Client: What is the starting design, and how does it sit?

Consultant: The target is the long form of TssL, a type VI secretion system protein from an unclassified Pseudoalteromonas, possibly just one domain: MVVKKSNDRIRISIKSESLFNQGNSQLLPSFQPILEKLALSLEGTKGRILITGHTDDTPISTDRYPSNWHLSLARATQVANSMAKSTNLSGRLWPEGKGAAEPIASNSDSASRSLNRRIEIDLLF

The binder is a nanobody, numbered sequentially along its chain: QVQLVESGGGLVQAGGSLRLSCAASGSIFSLNVVGWYRQAPGKQRELVAVIASGGLTNYADSVEGRSTISSDNAKNTVYLQLSSLKPEDTAVYYCNADRFYDRSGSSKEQYWGQGTQVTVSS

Predicted structure:
Amino acid sequence: MVVKKSNDRIRISIKSESLFNQGNSQLLPSFQPILEKLALSLEGTKGRILITGHTDDTPISTDRYPSNWHLSLARATQVANSMAKSTNLSGRLWPEGKGAAEPIASNSDSASRSLNRRIEIDLLF
Amino acid sequence: QVQLVESGGGLVQAGGSLRLSCAASGSIFSLNVVGWYRQAPGKQRELVAVIASGGLTNYADSVEGRSTISSDNAKNTVYLQLSSLKPEDTAVYYCNADRFYDRSGSSKEQYWGQGTQVTVSS
């Protein structure tokens, strides 16, 4: 989990494999305590909290997730639901999915493409 | 037109540590990903670690738990900390970077440094 501050936000970036099994949107039990502590720390702040799901460019099409966009949105939604639990954040949480549209690294090799499989949590100023 | 210069290699005893540096002649934060690769004599070049501009990292299995890649924005430098070094870590270590020209990454440019030798004695 990586935290970076810029002029307009604080961004928390999390690799999807820390949060979910492959092709799944159910949060791993091992990460739930970390996500709860993060959510509690955000209660003392103000502003919109944007939760963005991203995939690599491997196309998915399953009955449950017809596209990369559907999976990415479902993942962001599950993160938002978890963060809202037992906190005052629910009205500030804005989940969205980008599918594979916004890579941060090349999709041409496995180590770089794994960086594209991520959740970004942005506290907007 | 980014130039990458590696430093920090040398001779170290097994179990020791080294910190490699990759200094960029331009803004390293205009680069989408910076990586470290290594090549031992008679072997193919292999990935060691990568860091994206947002700070996310990934590691090769052979160095996971024994290496840390990091960046320093103020110094335009990416670091690779190697610990618990083994003789099989002996290699020339190369810095590599990608710059995307478009948002999708389908148009990109790659840059390579000259390399720095790491030698691990038993």

Every structure and binding effect here is a computed prediction, with nothing measured. The binder's CDR2 lies against target strand residues including Ser13, Lys15 and Arg118, and reaches the helix at Ala111. CDR1 and CDR3 meet the target loop from Glu102 to Ser106.

Client: In the first round, does binding rise after F29S+N58K?

Consultant: Phe29 has no steady contact, while Asn58 packs on target Ala111 and hydrogen-bonds to its backbone and to Ser114. Yes, predicted binding rises, making this the incumbent. Ser29 also lacks steady contact, Lys58 keeps only the packing, and binder Ala52 loses target Ile104. These contacts don't explain the gain.

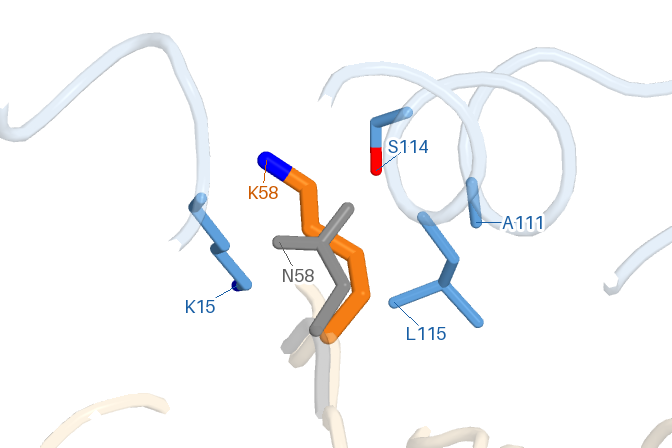
N58K near target Ala111 and Ser114, with the old side chain gray, the new orange and target residues blue. In every panel, a dashed line is a polar contact in that particular model; the text counts only contacts that most of the models share.

Client: Would I regret ordering L56V+D98M?

Consultant: Leu56 packs on target Ser13 and Arg118; Asp98 grazes target Ser106. Probably: predicted binding is far worse, with no reliable pose. Shorter, branched valine may fit the strands poorly, though either substitution could be responsible.

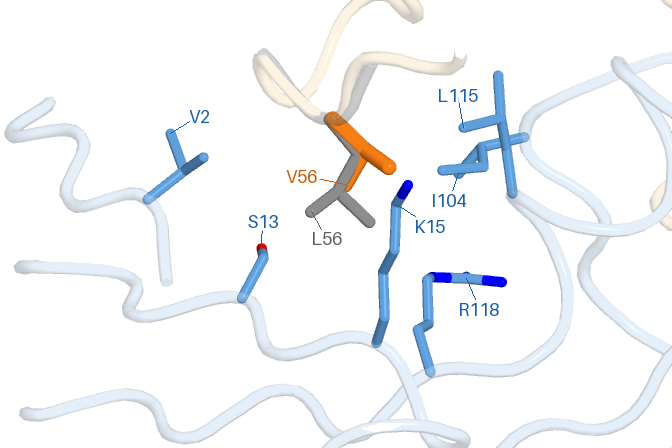
L56V overlaid on the incumbent's pose, near target Ser13 and Arg118.

Client: True or false: S53Y+L56A would boost affinity.

Consultant: Ser53 brushes target Lys4, and Leu56 rests on Ser13 and Arg118. False; predicted affinity drops sharply, and the binder cannot be placed confidently. Alanine may leave a gap, or tyrosine may crowd the interface.

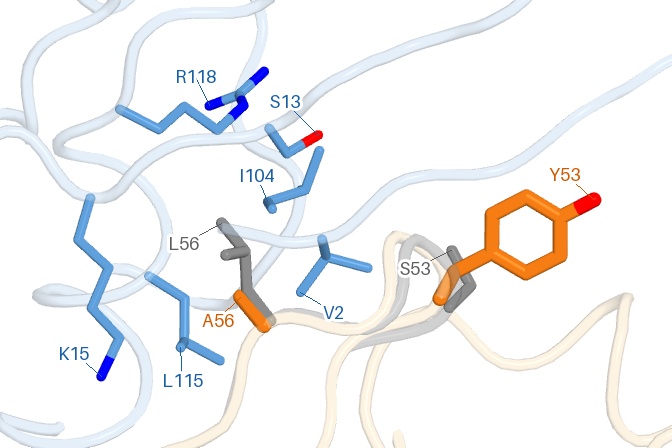
S53Y+L56A overlaid on the incumbent's pose, near target Ser13, Lys15 and Arg118.

Client: Would V33I+R103Y make a stronger or weaker binder?

Consultant: Val33 packs on target Ala105, and Arg103 forms a salt bridge with target Glu102. Much weaker, by prediction, with no dependable pose. Isoleucine adds bulk and tyrosine removes the charge pairing, but their effects cannot be separated.

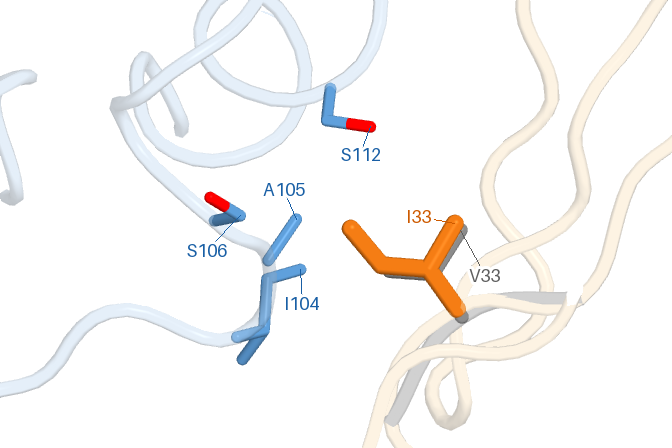
V33I overlaid on the incumbent's pose, near target Ile104 and Ala105.

Client: Does binding rise after V33A+G54F?

Consultant: Val33 sits against target Ala105, while Gly54 skims target Val2 and Lys4. No, predicted binding falls steeply, and the placement is uncertain. Alanine may give up packing, and phenylalanine may suit the polar surface near position 54 poorly.

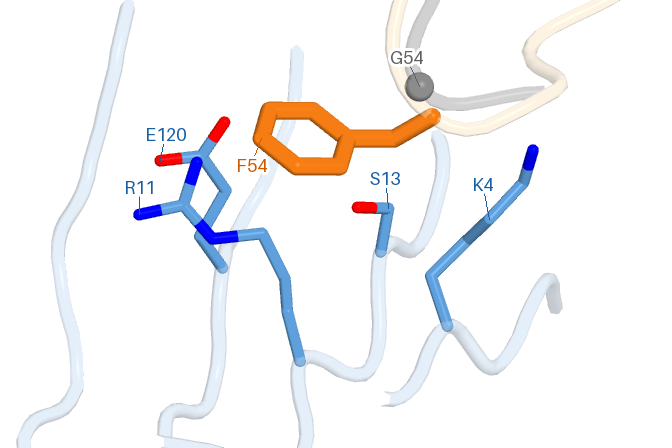
G54F overlaid on the incumbent's pose, near target Lys4, Arg11, Ser13 and Glu120.

Client: Is T57V+R103I an order I'd regret?

Consultant: Thr57 hydrogen-bonds through its backbone to target Lys15, and Arg103 pairs with target Glu102. Probably; the prediction is far poorer binding, without a trustworthy pose. Valine retains the backbone groups, so lost side-chain polarity at either position might matter.

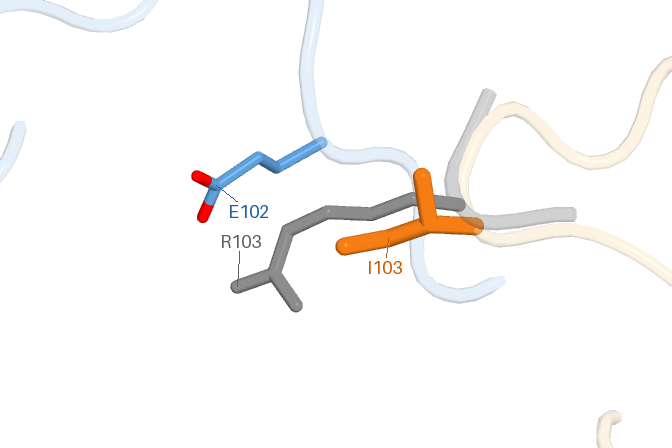
R103I beside target Glu102.

Client: True or false: V33T+G54D would raise affinity.

Consultant: Val33 contacts target Ala105, and Gly54 is only lightly against Val2 and Lys4. True, predicted affinity climbs substantially, and this becomes the incumbent, retaining F29S+N58K.

Valine-sized Thr33 keeps the packing. Asp54 hydrogen-bonds to target Ser13, despite the like charge of target Glu120 nearby. Binder Asn32 gains a hydrogen bond to target Ile104's backbone, Ala52 regains Ile104, and Val50 packs on target Leu115. The pair probably seats the loops better, though neither substitution can be credited alone.

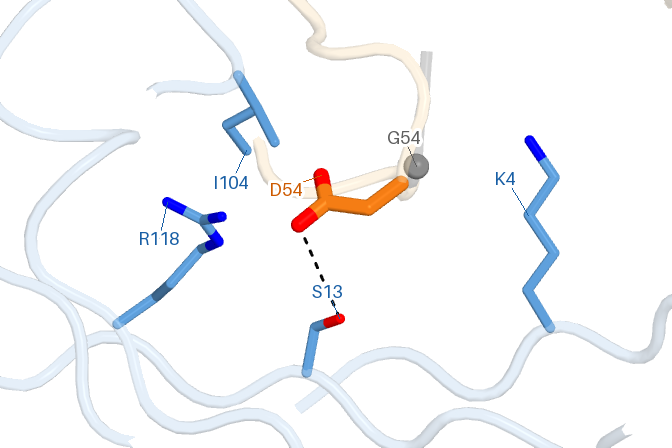
G54D near target Lys4, Ser13 and Arg118.

Client: Stronger or weaker with S53R+L56I?

Consultant: Ser53's backbone now hydrogen-bonds to target Lys4, and Leu56 packs on target Val2, Ser13, Lys15 and Arg118. Far weaker in the prediction, with no convincing pose. Arginine adds bulk and positive charge near a lysine, while isoleucine's earlier branch may spoil the fit.

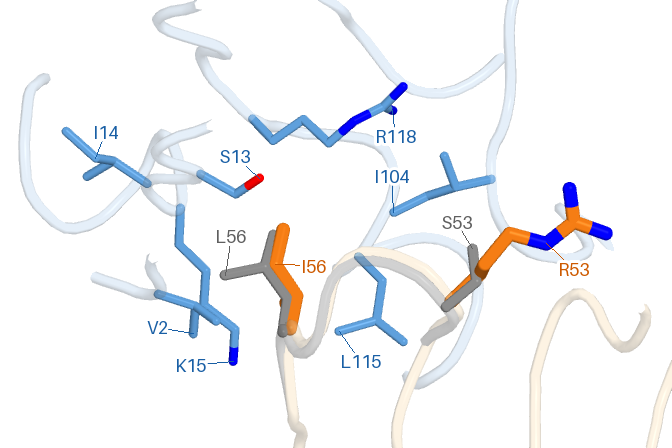
S53R+L56I overlaid on the incumbent's pose, near target Val2, Ser13, Lys15 and Arg118.

Client: Does A52N+K58N increase binding?

Consultant: Ala52 packs on target Ile104, and Lys58 on target Ala111. No, computed binding falls a long way. Asn58 recovers its original hydrogen bonds, but Asn52 scarcely reaches Ile104 and Leu115. Binder Asp54 trades target Ser13 for a salt bridge with Arg11, Asn32 loses its bond, and Phe100 leaves target Pro103. A larger, polar residue against Ile104 may shift the whole binder.

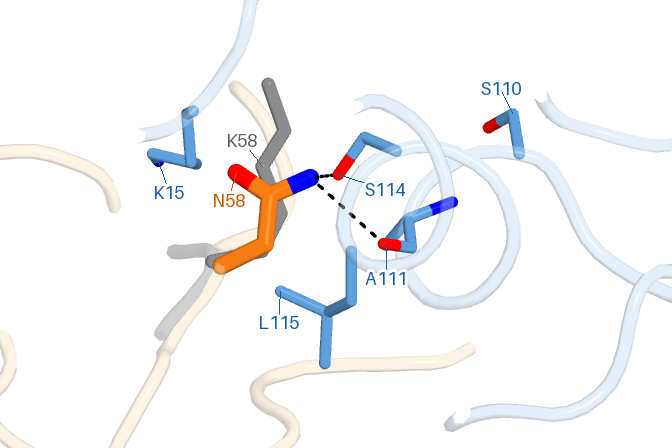
K58N near target Ala111 and Ser114.

Client: Would I be sorry to order L56F+R103G?

Consultant: Leu56 lies across the target strands, and Arg103 pairs with target Glu102. Probably; predicted binding is much worse and the pose unresolved. The ring may not fit leucine's space, or glycine may loosen CDR3.

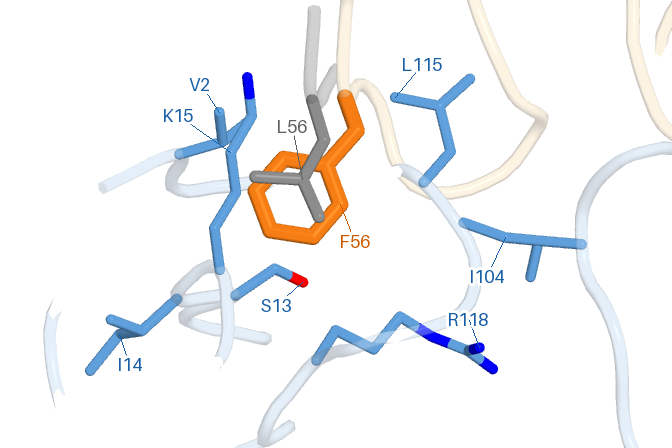
L56F near target Val2, Ser13, Lys15 and Arg118.

Client: True or false: D54Q+G55R would improve affinity.

Consultant: Asp54 bonds to target Ser13 near Glu120, and Gly55 grazes target Val2. False; expected affinity plunges, and no pose is credible. The CDR2 turn may need glycine's flexibility, or the shorter acidic side chain beside it.

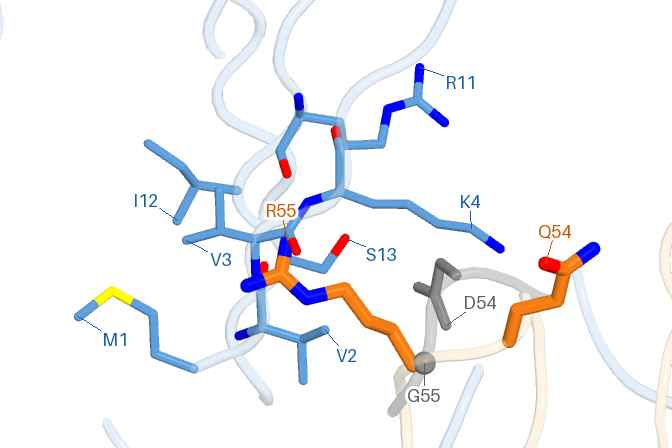
D54Q+G55R overlaid on the incumbent's pose, near target Val2, Lys4 and Ser13.

Client: Would you call F100L+R103S stronger or weaker?

Consultant: Phe100 covers target Pro103 through Ser106, and Arg103 has its salt bridge to Glu102. Neither; predicted binding is comparable, so the incumbent stays. Leu100 keeps that packing except on Ile104, which binder Asn32 now packs against. Ser103 makes only glancing contact, but the backbones of binder Ser104 and Gly105 hydrogen-bond to target Asn107. These may compensate, so the salt bridge looks dispensable here.

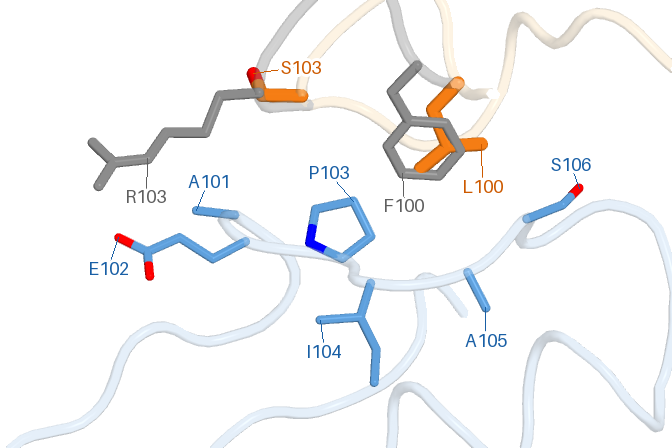
F100L+R103S along the target loop from Ala101 to Ser106.

Client: Does binding go up with V50Q+D54Q?

Consultant: Val50 packs on target Leu115, and Asp54 bonds to Ser13 near Glu120. No, predicted binding falls. Gln50 keeps Leu115 and hydrogen-bonds to target Ser112; Gln54 bonds to target Ser13 and Glu120 and packs on Ile104. Binder Tyr37 and Lys58 also gain contacts, but Asn32 loses its bond to Ile104. That loss, or the cost of burying polar groups, may outweigh the additions.

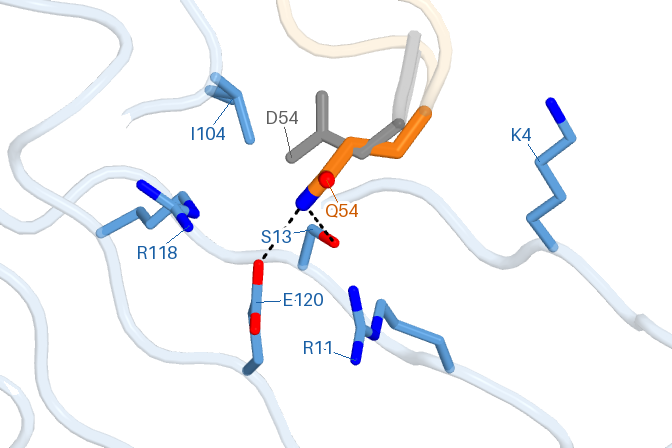
D54Q near target Ser13, Ile104 and Glu120.

Client: Would ordering S53W+K108T be cause for regret?

Consultant: Ser53 bonds through its backbone to target Lys4, and binder Lys108 hydrogen-bonds to target Ser106 and Ser108. Probably; modelled binding is far worse, with no settled pose. Tryptophan may be too large, and threonine too short to reach the serines.

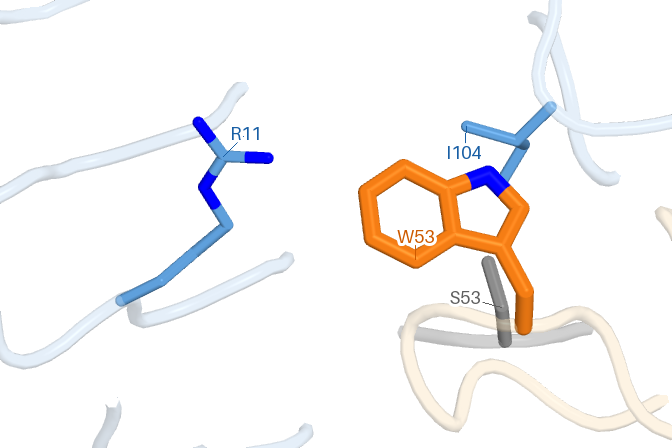
S53W near target Arg11 and Ile104.

Client: True or false: L56F+S104Y would boost affinity.

Consultant: Leu56 packs on the target strands, while Ser104 brushes target Ala101 and Pro103. False; predicted affinity drops heavily, again without reliable placement. Both variants containing Phe56 fare badly, which casts suspicion on the ring without isolating it.

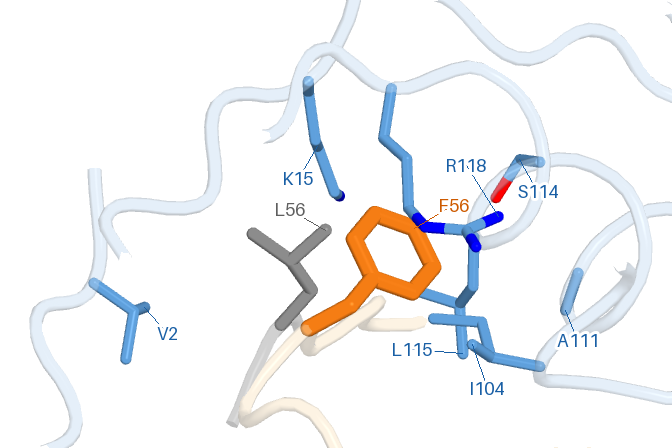
L56F overlaid on the incumbent's pose, near target Val2, Lys15 and Arg118.

Client: Which design is best overall?

Consultant: The one carrying F29S+V33T+G54D+N58K. It is predicted to bind far better than the start, with moderate confidence in its interface: QVQLVESGGGLVQAGGSLRLSCAASGSISSLNTVGWYRQAPGKQRELVAVIASDGLTKYADSVEGRSTISSDNAKNTVYLQLSSLKPEDTAVYYCNADRFYDRSGSSKEQYWGQGTQVTVSS

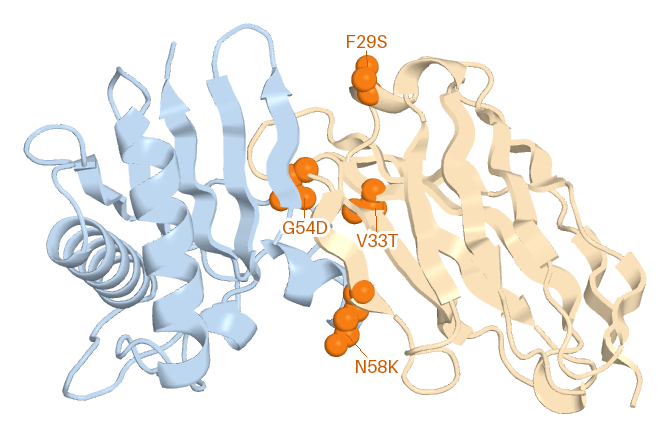
The final complex, with the target pale blue, the binder pale orange and side chains that differ from the start as orange spheres.

Client: So what does this target want from a binder?

Consultant: The predictions favor a compact CDR2 against the target strands: leucine at binder position 56, aspartate at 54 bonding to Ser13, and backbone bonds from 53 and 57 to Lys4 and Lys15. Binder Leu47 and Lys58 cover target Ala111, while hydrophobic Val50 and small Ala52 meet Leu115 and Ile104.

Along the target loop, they favor Asn32 bonding to Ile104's backbone, threonine at 33 against Ala105, a hydrophobic side chain at 100, and Lys108 reaching the serines. Arg103's salt bridge appears replaceable, at least in the F100L+R103S pairing.

They disfavor bulky residues at 53 through 55, replacing Leu56, and polar amides at 50 or 52, although every such substitution comes with a partner that could share the blame. Extra hydrogen bonds alone do not ensure better predicted binding.